# Fitting a nanobody to a phosphopantetheine-binding protein

The target is a phosphopantetheine-binding protein from *Rhizobium radiobacter*, or possibly one domain of it.

Target sequence: MDFVEPKTATQIKVAKIWSEVLSIGPVGLDDDFFELGGDSFDATRVLTRVKEEFSKPLSFRNLVEAPVLRDFSRLIAV

Its site spans helices and adjoining loops. Here the target offers hydrophobic side chains (F34, F60, V64, P67) beside acidic ones (D32, E35, D39, D42).

The binder is a nanobody with three binding loops, CDR1 to CDR3.

Starting sequence: QVQLQESGGGLVQPGGSLRLSCAASGTIDIGGLRGWYRQAPGKERELVASILLEIFARYAESVEGRFTISRDNVKNTLYLQMNSLKPEDTAMYYCRDFKSKSWGQGTQVTVSS

Modelled complex:
């Protein structure tokens, strides 16, 4: 799977959140949170960070239904 | 570390059914994604089904409606119920734990008349 660099401010911030929460290198637009090894505890940390940084109270189900970085970032940008 | 062991493969006629099991041991995390992959000779390994927790299942289009993934976190076992089997389903089937990036050794499924 080729790395696709995040481009929008939201995508870049969310990619950094995922990278920090999962303790992994750069996260690309087409990466899936759970396929990267994220679990339910990691998901909770991401959602907390998203609420703090974007004032966007997303749910665990939102991440499960849009687990690819590009798609998840779209939920925040609305 | 998670160790994964598949079982339940075998030879079956078209239209038949098989149930695969994947027992997990070691340091087990129930909050991450688990899945079944398959690999036919000369082909790339492909994701067949995945499940998050015990309830959020997804399927490859080629098996949707015929295969059911399930997971018992008390027994630490992942299942794949395979119904209406076709010759195209013939492959080595592998269990994967995405958090640990672990693979099982595989179990062979052969569908032929």
């Amino acid at each position: 799977m080729d790395f696709v660099e995040p481009k929008t401010a939201t995508q870049i911030k969310v990619a950094k959140i995922w990278s920090e929460v999962l303790s992994i290198g750069p996260v690309g637009l087409d990466d899936d949170f759970f396929e990267l090894g994220g679990d339910s505890f990691d998901a909770t940390r991401v959602l907390t960070r998203v609420k703090e940084e974007f004032s966007k109270p997303l749910s665990f189900r939102n991440l499960v239904e849009a687990p690819v970085l590009r798609d998840f970032s779209r939920l925040i940008a609305v | 570390q998670v160790q994964l062991q598949e079982s339940g493969g075998g030879l079956v006629q078209p239209g038949g059914s098989l149930r695969l099991s994947c027992a997990a041991s070691g340091t087990i995390d129930i909050g991450g994604l688990r899945g079944w992959y398959r690999q036919a000779p000369g082909k790339e390994r492909e994701l067949v089904a995945s499940i998050l927790l015990e309830i959020f299942a997804r399927y490859a289009e080629s098996v949707e409606g015929r295969f059911t993934i399930s997971r018992d976190n008390v027994k630490n076992t992942l299942y794949l119920q395979m119904n209406s089997l076709k010759p195209e389903d013939t492959a080595m089937y592998y269990c994967r734990d995405f958090k640990s990036k672990s693979w099982g050794q595989g179990t062979q499924v052969t569908v032929s008349s």

All structures and binding effects described here are computed, and none is measured. Numbering runs sequentially along each chain, without an antibody scheme. Residues belong to the binder unless identified as the target's.

## Around the target's hydrophobic surface

L33P replaces a CDR1 leucine that rests against target F34. Keep or toss? Toss; predicted binding worsens. Proline only grazes target F34, G37 and G38, the pose shifts, and G31 loses its backbone hydrogen bond with target S40. Proline probably lacks leucine's reach and may also distort the loop.

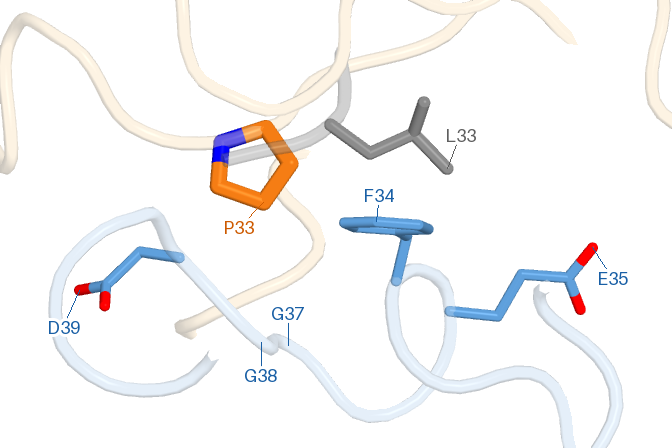
L33P is shown near target F34, G37 and G38, with the old side chain gray, the new one orange and target residues blue. Throughout, dashed lines are the polar contacts of just the one model drawn; the description keeps to bonds found in a majority of the models.

G32 in CDR1 brushes target D39, and R58 in CDR2 brushes target V64 and P67. Does G32K with R58F help, hurt or make no difference? It hurts predicted binding badly, and no reliable pose emerges. Lysine may not fit in glycine's space, or arginine's polar tip may be missed.

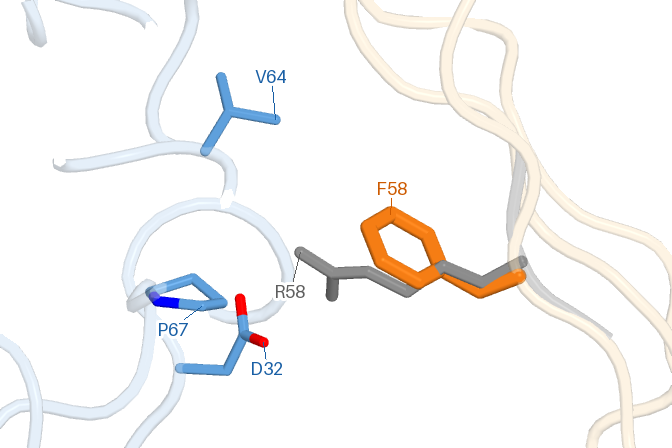
R58F, overlaid on the earlier pose, appears with target D32, V64 and P67.

L53K changes a CDR2 leucine with no consistent target contact. Does it compromise binding relative to the running best? Yes, severely in the prediction, and the binder cannot be placed with confidence. The contacts do not explain this, though a charge may be unwelcome near target F60.

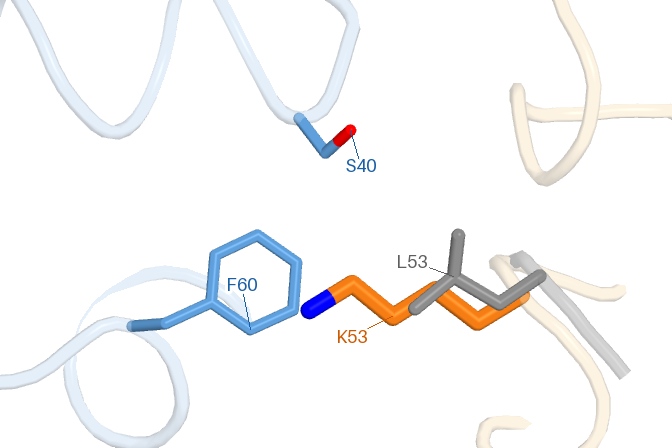
L53K, overlaid on the earlier pose, appears with target S40 and F60.

L53F, F56L and F98L alter that same leucine and two rings: F56 in CDR2 lies against target F60, R61 and V64, and F98 in CDR3 against target E35. Keep or toss? Toss; modelled binding worsens. The pose is uncertain, so the loss of flat aromatic surface is only a possible cause.

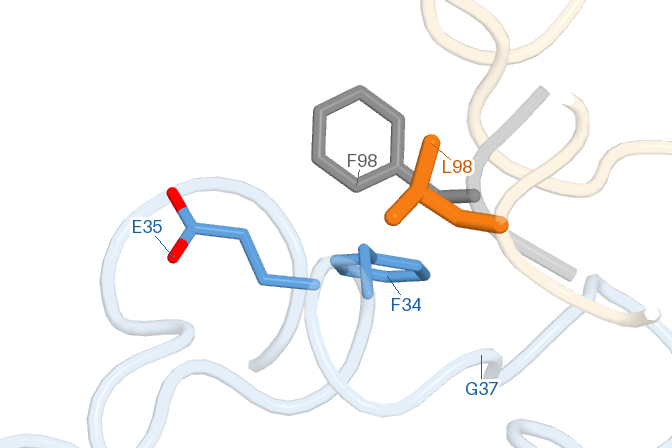
F98L is shown with target F34, E35 and G37.

## The loops around the acidic patch

D29E, I30T and E54T come together. D29 in CDR1 sits near the like charge of target D39, while I30 in CDR1 and E54 in CDR2 make no regular contact. Helpful, harmful or neutral? Helpful to predicted binding, and this variant becomes the running best. E29 still faces the same charge and neither threonine engages the target, so the contacts offer no explanation. Removing E54's charge might ease the approach to an acidic site.

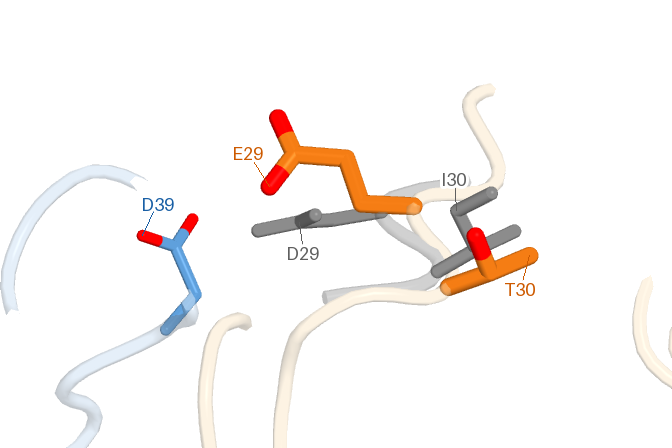
D29E and I30T are shown with target D39.

In the running best, R58 hydrogen-bonds to the backbone of target V64, F98 leans on target E35, and K99 in CDR3 forms salt bridges with target D39 and D42. Do R58Y, F98W and K99L compromise binding? Yes, the predicted loss is large, with no dependable pose. Leucine cannot form salt bridges, a plausible cost, although the other edits may contribute.

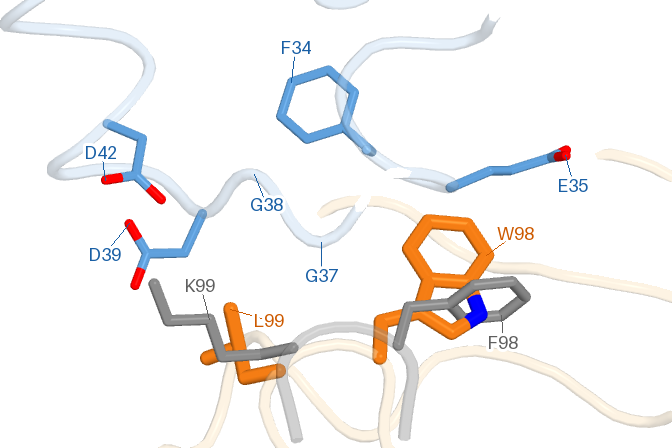
F98W and K99L, overlaid on the earlier pose, appear with target E35, D39 and D42.

F56W enlarges the ring against target R61 and V64, while F98L removes the ring against target E35. Keep or toss? Toss; computed binding worsens greatly, and the placement is unresolved. Tryptophan may be too bulky, leucine may cover too little, or both.

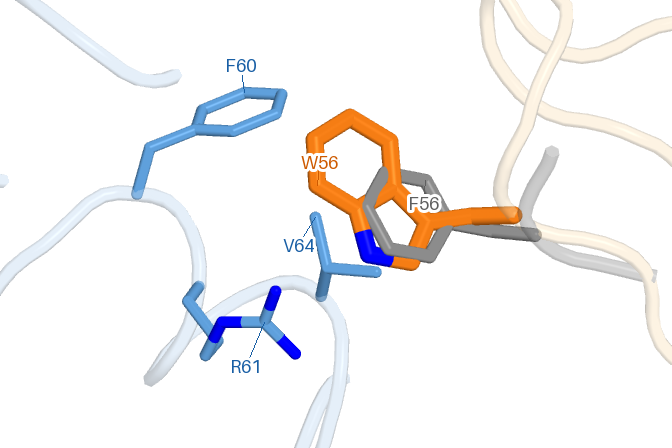
F56W is shown with target F60, R61 and V64.

R58I, F98H and K101I replace residues that respectively bond to target V64's backbone, rest on target E35 and skim target L36. How do they rate? They hurt predicted binding badly, leaving no trustworthy pose. Isoleucine's side chain cannot supply R58's hydrogen bond, and histidine is more polar than phenylalanine, but no single cause is isolated.

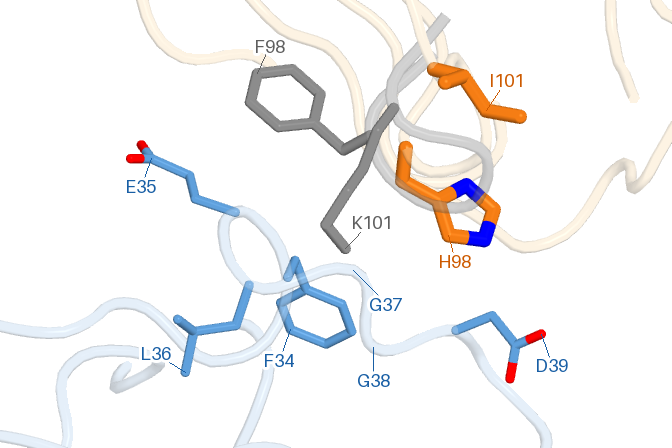
F98H and K101I, overlaid on the earlier pose, appear with target E35, L36 and G37.

E29S removes the negative charge beside target D39, and G32A adds a methyl group where glycine grazes target G38 and D39. Does the pair compromise binding? No, it is a predicted improvement and becomes the running best. S29 hydrogen-bonds to target D39, which A32 touches only lightly. Trading repulsion for a hydrogen bond is a likely benefit, though alanine may also steady the loop.

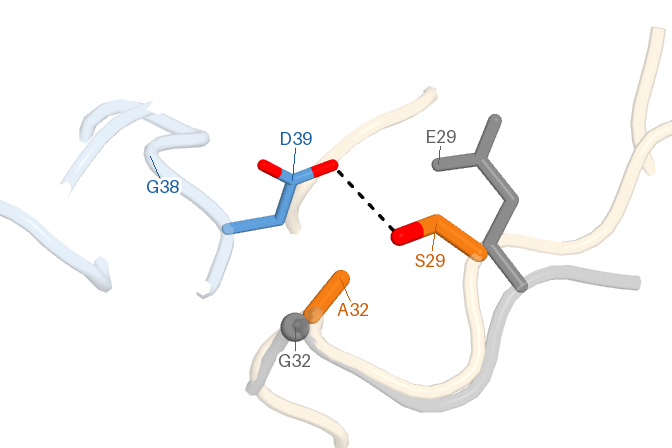
E29S and G32A are shown with target G38 and D39.

## Backbone pairing, packing and neighbouring positions

G31A, L52E and R58L alter the glycine paired with target S40's backbone, the CDR2 leucine against target F34 and V64, and the arginine now skimming target P67. Keep or toss? Toss; predicted binding is far worse, with no clear pose. Glutamate would put a negative charge on hydrophobic surface within an acidic site, though the other edits could matter too.

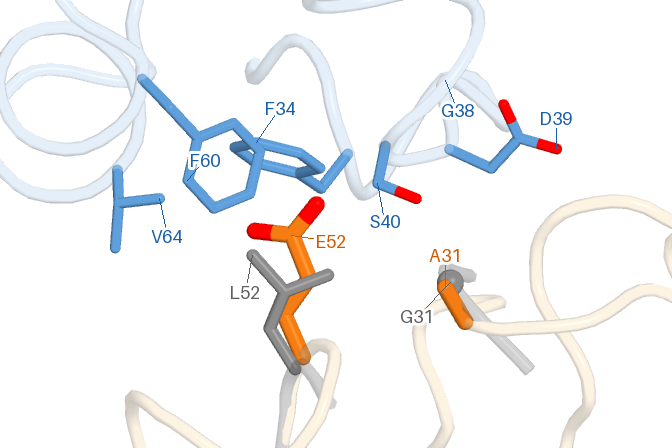
L52E and G31A, overlaid on the earlier pose, appear with target F34, S40 and V64.

F56Y adds a hydroxyl to the ring resting on target V64. Helpful, harmful or neutral? Neutral for predicted binding, so the running best retains F56. Tyrosine also rests on target V64, suggesting that the shared ring does the work.

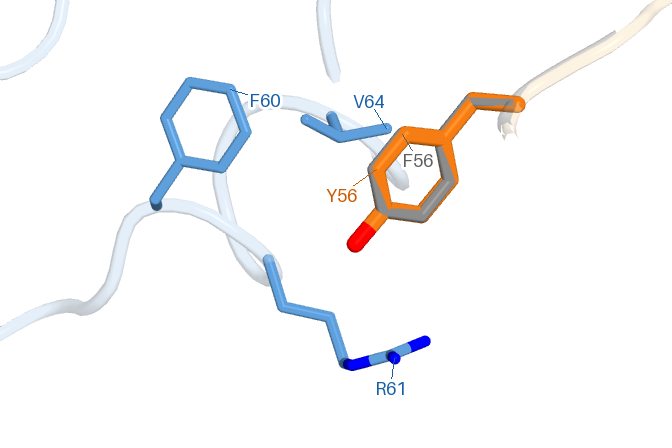
F56Y is shown with target F60, R61 and V64.

G31 pairs with target S40's backbone, and L33 lies against target F34 and E35. Do G31S and L33R compromise binding? Yes, modelled binding falls sharply, and no convincing pose remains. Serine may crowd the backbone pairing, or arginine may suit the aromatic contact poorly despite the acids nearby.

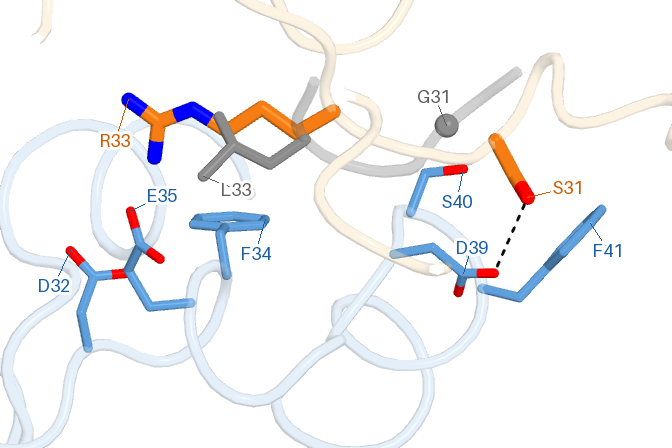
G31S and L33R are shown with target F34, E35 and S40.

R34M replaces a CDR1 arginine that has no lasting target contact. Keep or toss? Keep; predicted binding improves, and M34 joins the running best. Methionine makes no lasting contact either, so the effect may be indirect, perhaps through better packing beneath the loop.

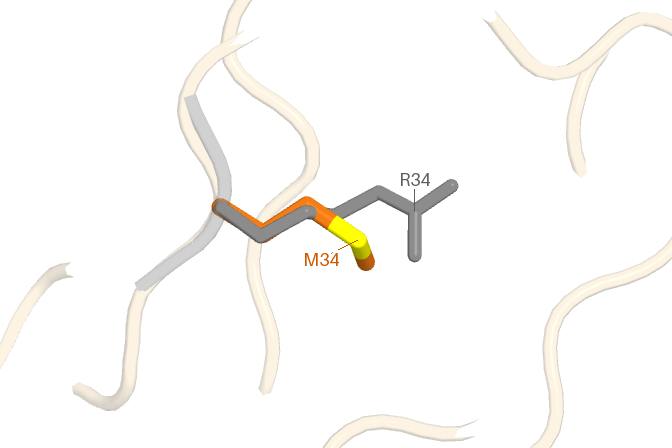
R34M is shown with no target residue close enough to draw.

S29 hydrogen-bonds to target D39, L33 covers target F34 and E35, and K99 pairs with target D39 and D42. How do S29R, L33A and K99H rate together? They hurt predicted binding greatly. R29 gains a salt bridge to target D39, but A33 scarcely reaches target F34, and H99 trades lysine's salt bridges for a hydrogen bond to target G37's backbone.

Elsewhere, A32, Y37 and F98 gain contacts, while L53 loses packing it had acquired against target F60 and R58 loses its bond to target V64. The new contacts apparently cannot repay the lost ones.

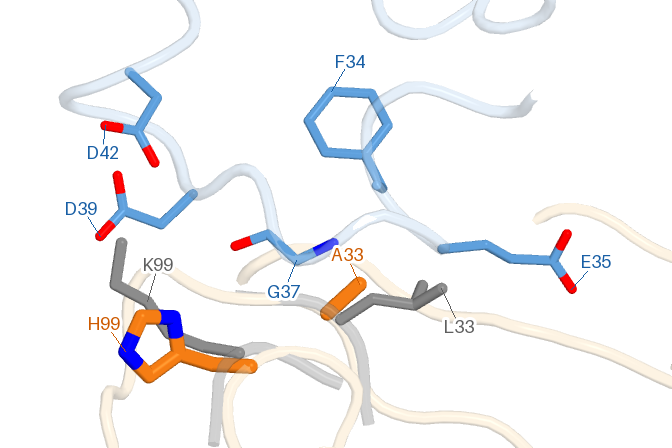
K99H and L33A are shown with target F34, G37, D39 and D42.

F56M substitutes a flexible chain for the ring on target V64. Does it compromise binding relative to the running best? Yes, by a wide predicted margin. M56 settles on target F60 instead, R58 lies against target V64, and Y37 and R96 engage target E35. Meanwhile S29, L33 and L53 lose their respective contacts with target D39, E35 and F60. Since tyrosine is tolerated, a rigid ring of about that size probably helps align the interface.

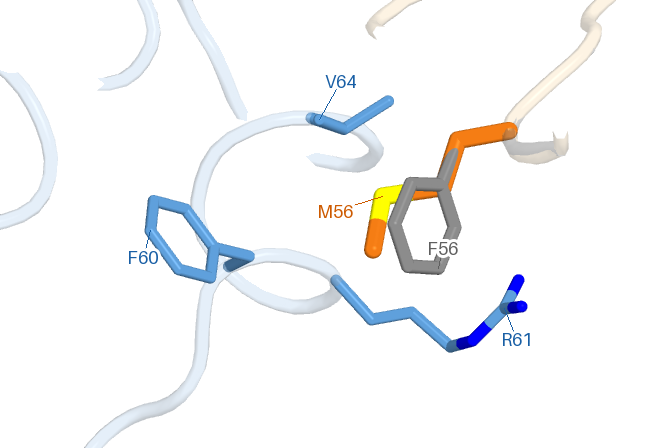
F56M appears with target F60, R61 and V64, with the old binder overlaid on the new pose.

## Charged contacts of CDR2 and CDR3

R58 now forms a salt bridge with target D32, bonds to target V64's backbone and lies against target P67. K99 pairs with target D39 and D42. R58S with K99S: keep or toss? Toss; expected binding is much worse, and the pose is undetermined. Short, uncharged serines probably cannot replace these interactions, though each edit's share is unknown.

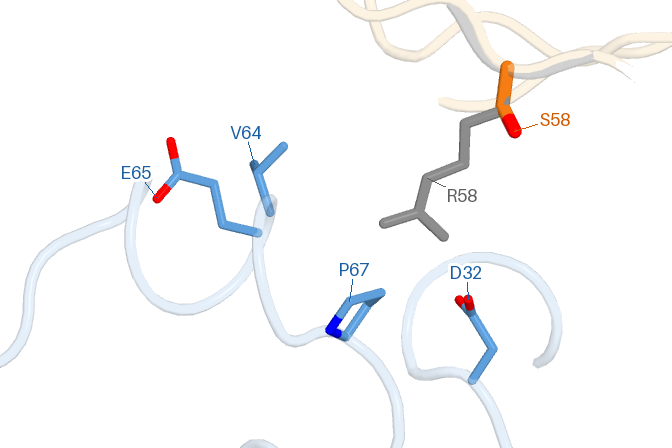
R58S, overlaid on the earlier pose, appears with target D32, V64 and P67.

L52R and F98R put arginines where the binder meets target F34 and V64, and target E35, respectively. R58S removes the arginine touching target D32, V64 and P67. Helpful, harmful or neutral? Very harmful to predicted binding, with no credible pose. The binder gains net positive charge, so the result suggests that opposing the site's charge is not enough when specific contacts are given up.

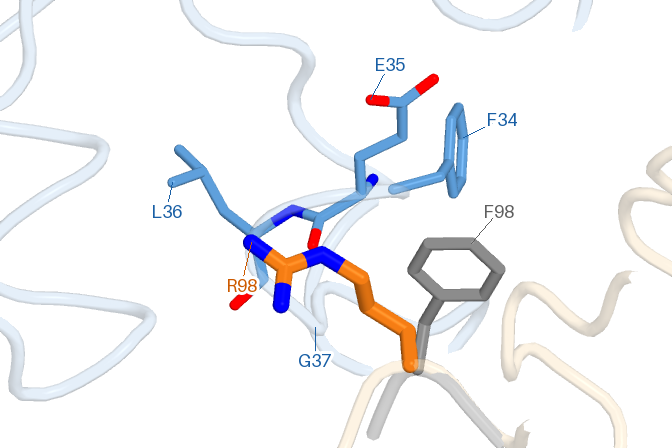
F98R, overlaid on the earlier pose, appears with target F34, E35 and L36.

## What this target wants

The best design carries D29S (by way of glutamate), I30T, G32A, R34M and E54T. Its predicted binding is far better than the start's, and its modelled interface is moderately confident.

Final sequence: QVQLQESGGGLVQPGGSLRLSCAASGTISTGALMGWYRQAPGKERELVASILLTIFARYAESVEGRFTISRDNVKNTLYLQMNSLKPEDTAMYYCRDFKSKSWGQGTQVTVSS

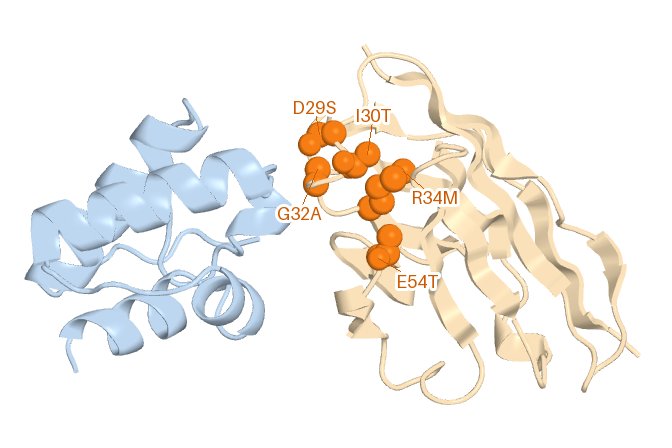
The whole final complex shows the target in pale blue, the binder in pale orange and side chains that differ from the start as orange spheres.

The predictions favor a hydrophobic centre: L33 and L52 against target F34, L53 against target F60, and phenylalanine or tyrosine at position 56 against target V64. Beside it, they favor long, positive side chains in specific places, with R58 reaching target D32 and K99 reaching target D39 and D42. F98 covers target E35, and K101 bonds to target L36's backbone.

In CDR1, they favor a small, neutral hydrogen-bond donor at position 29, glycine at 31 for the backbone pairing with target S40, a small residue at 32, and methionine over arginine at 34. Only positions 33, 34, 53 and 56 are tested by single edits, so the other preferences are less certain.

The predictions argue against proline at 33, lysine at 53 and methionine at 56. More tentatively, they disfavor an acid beside target D39, charges in the hydrophobic centre, and giving up R58, F98 or K99.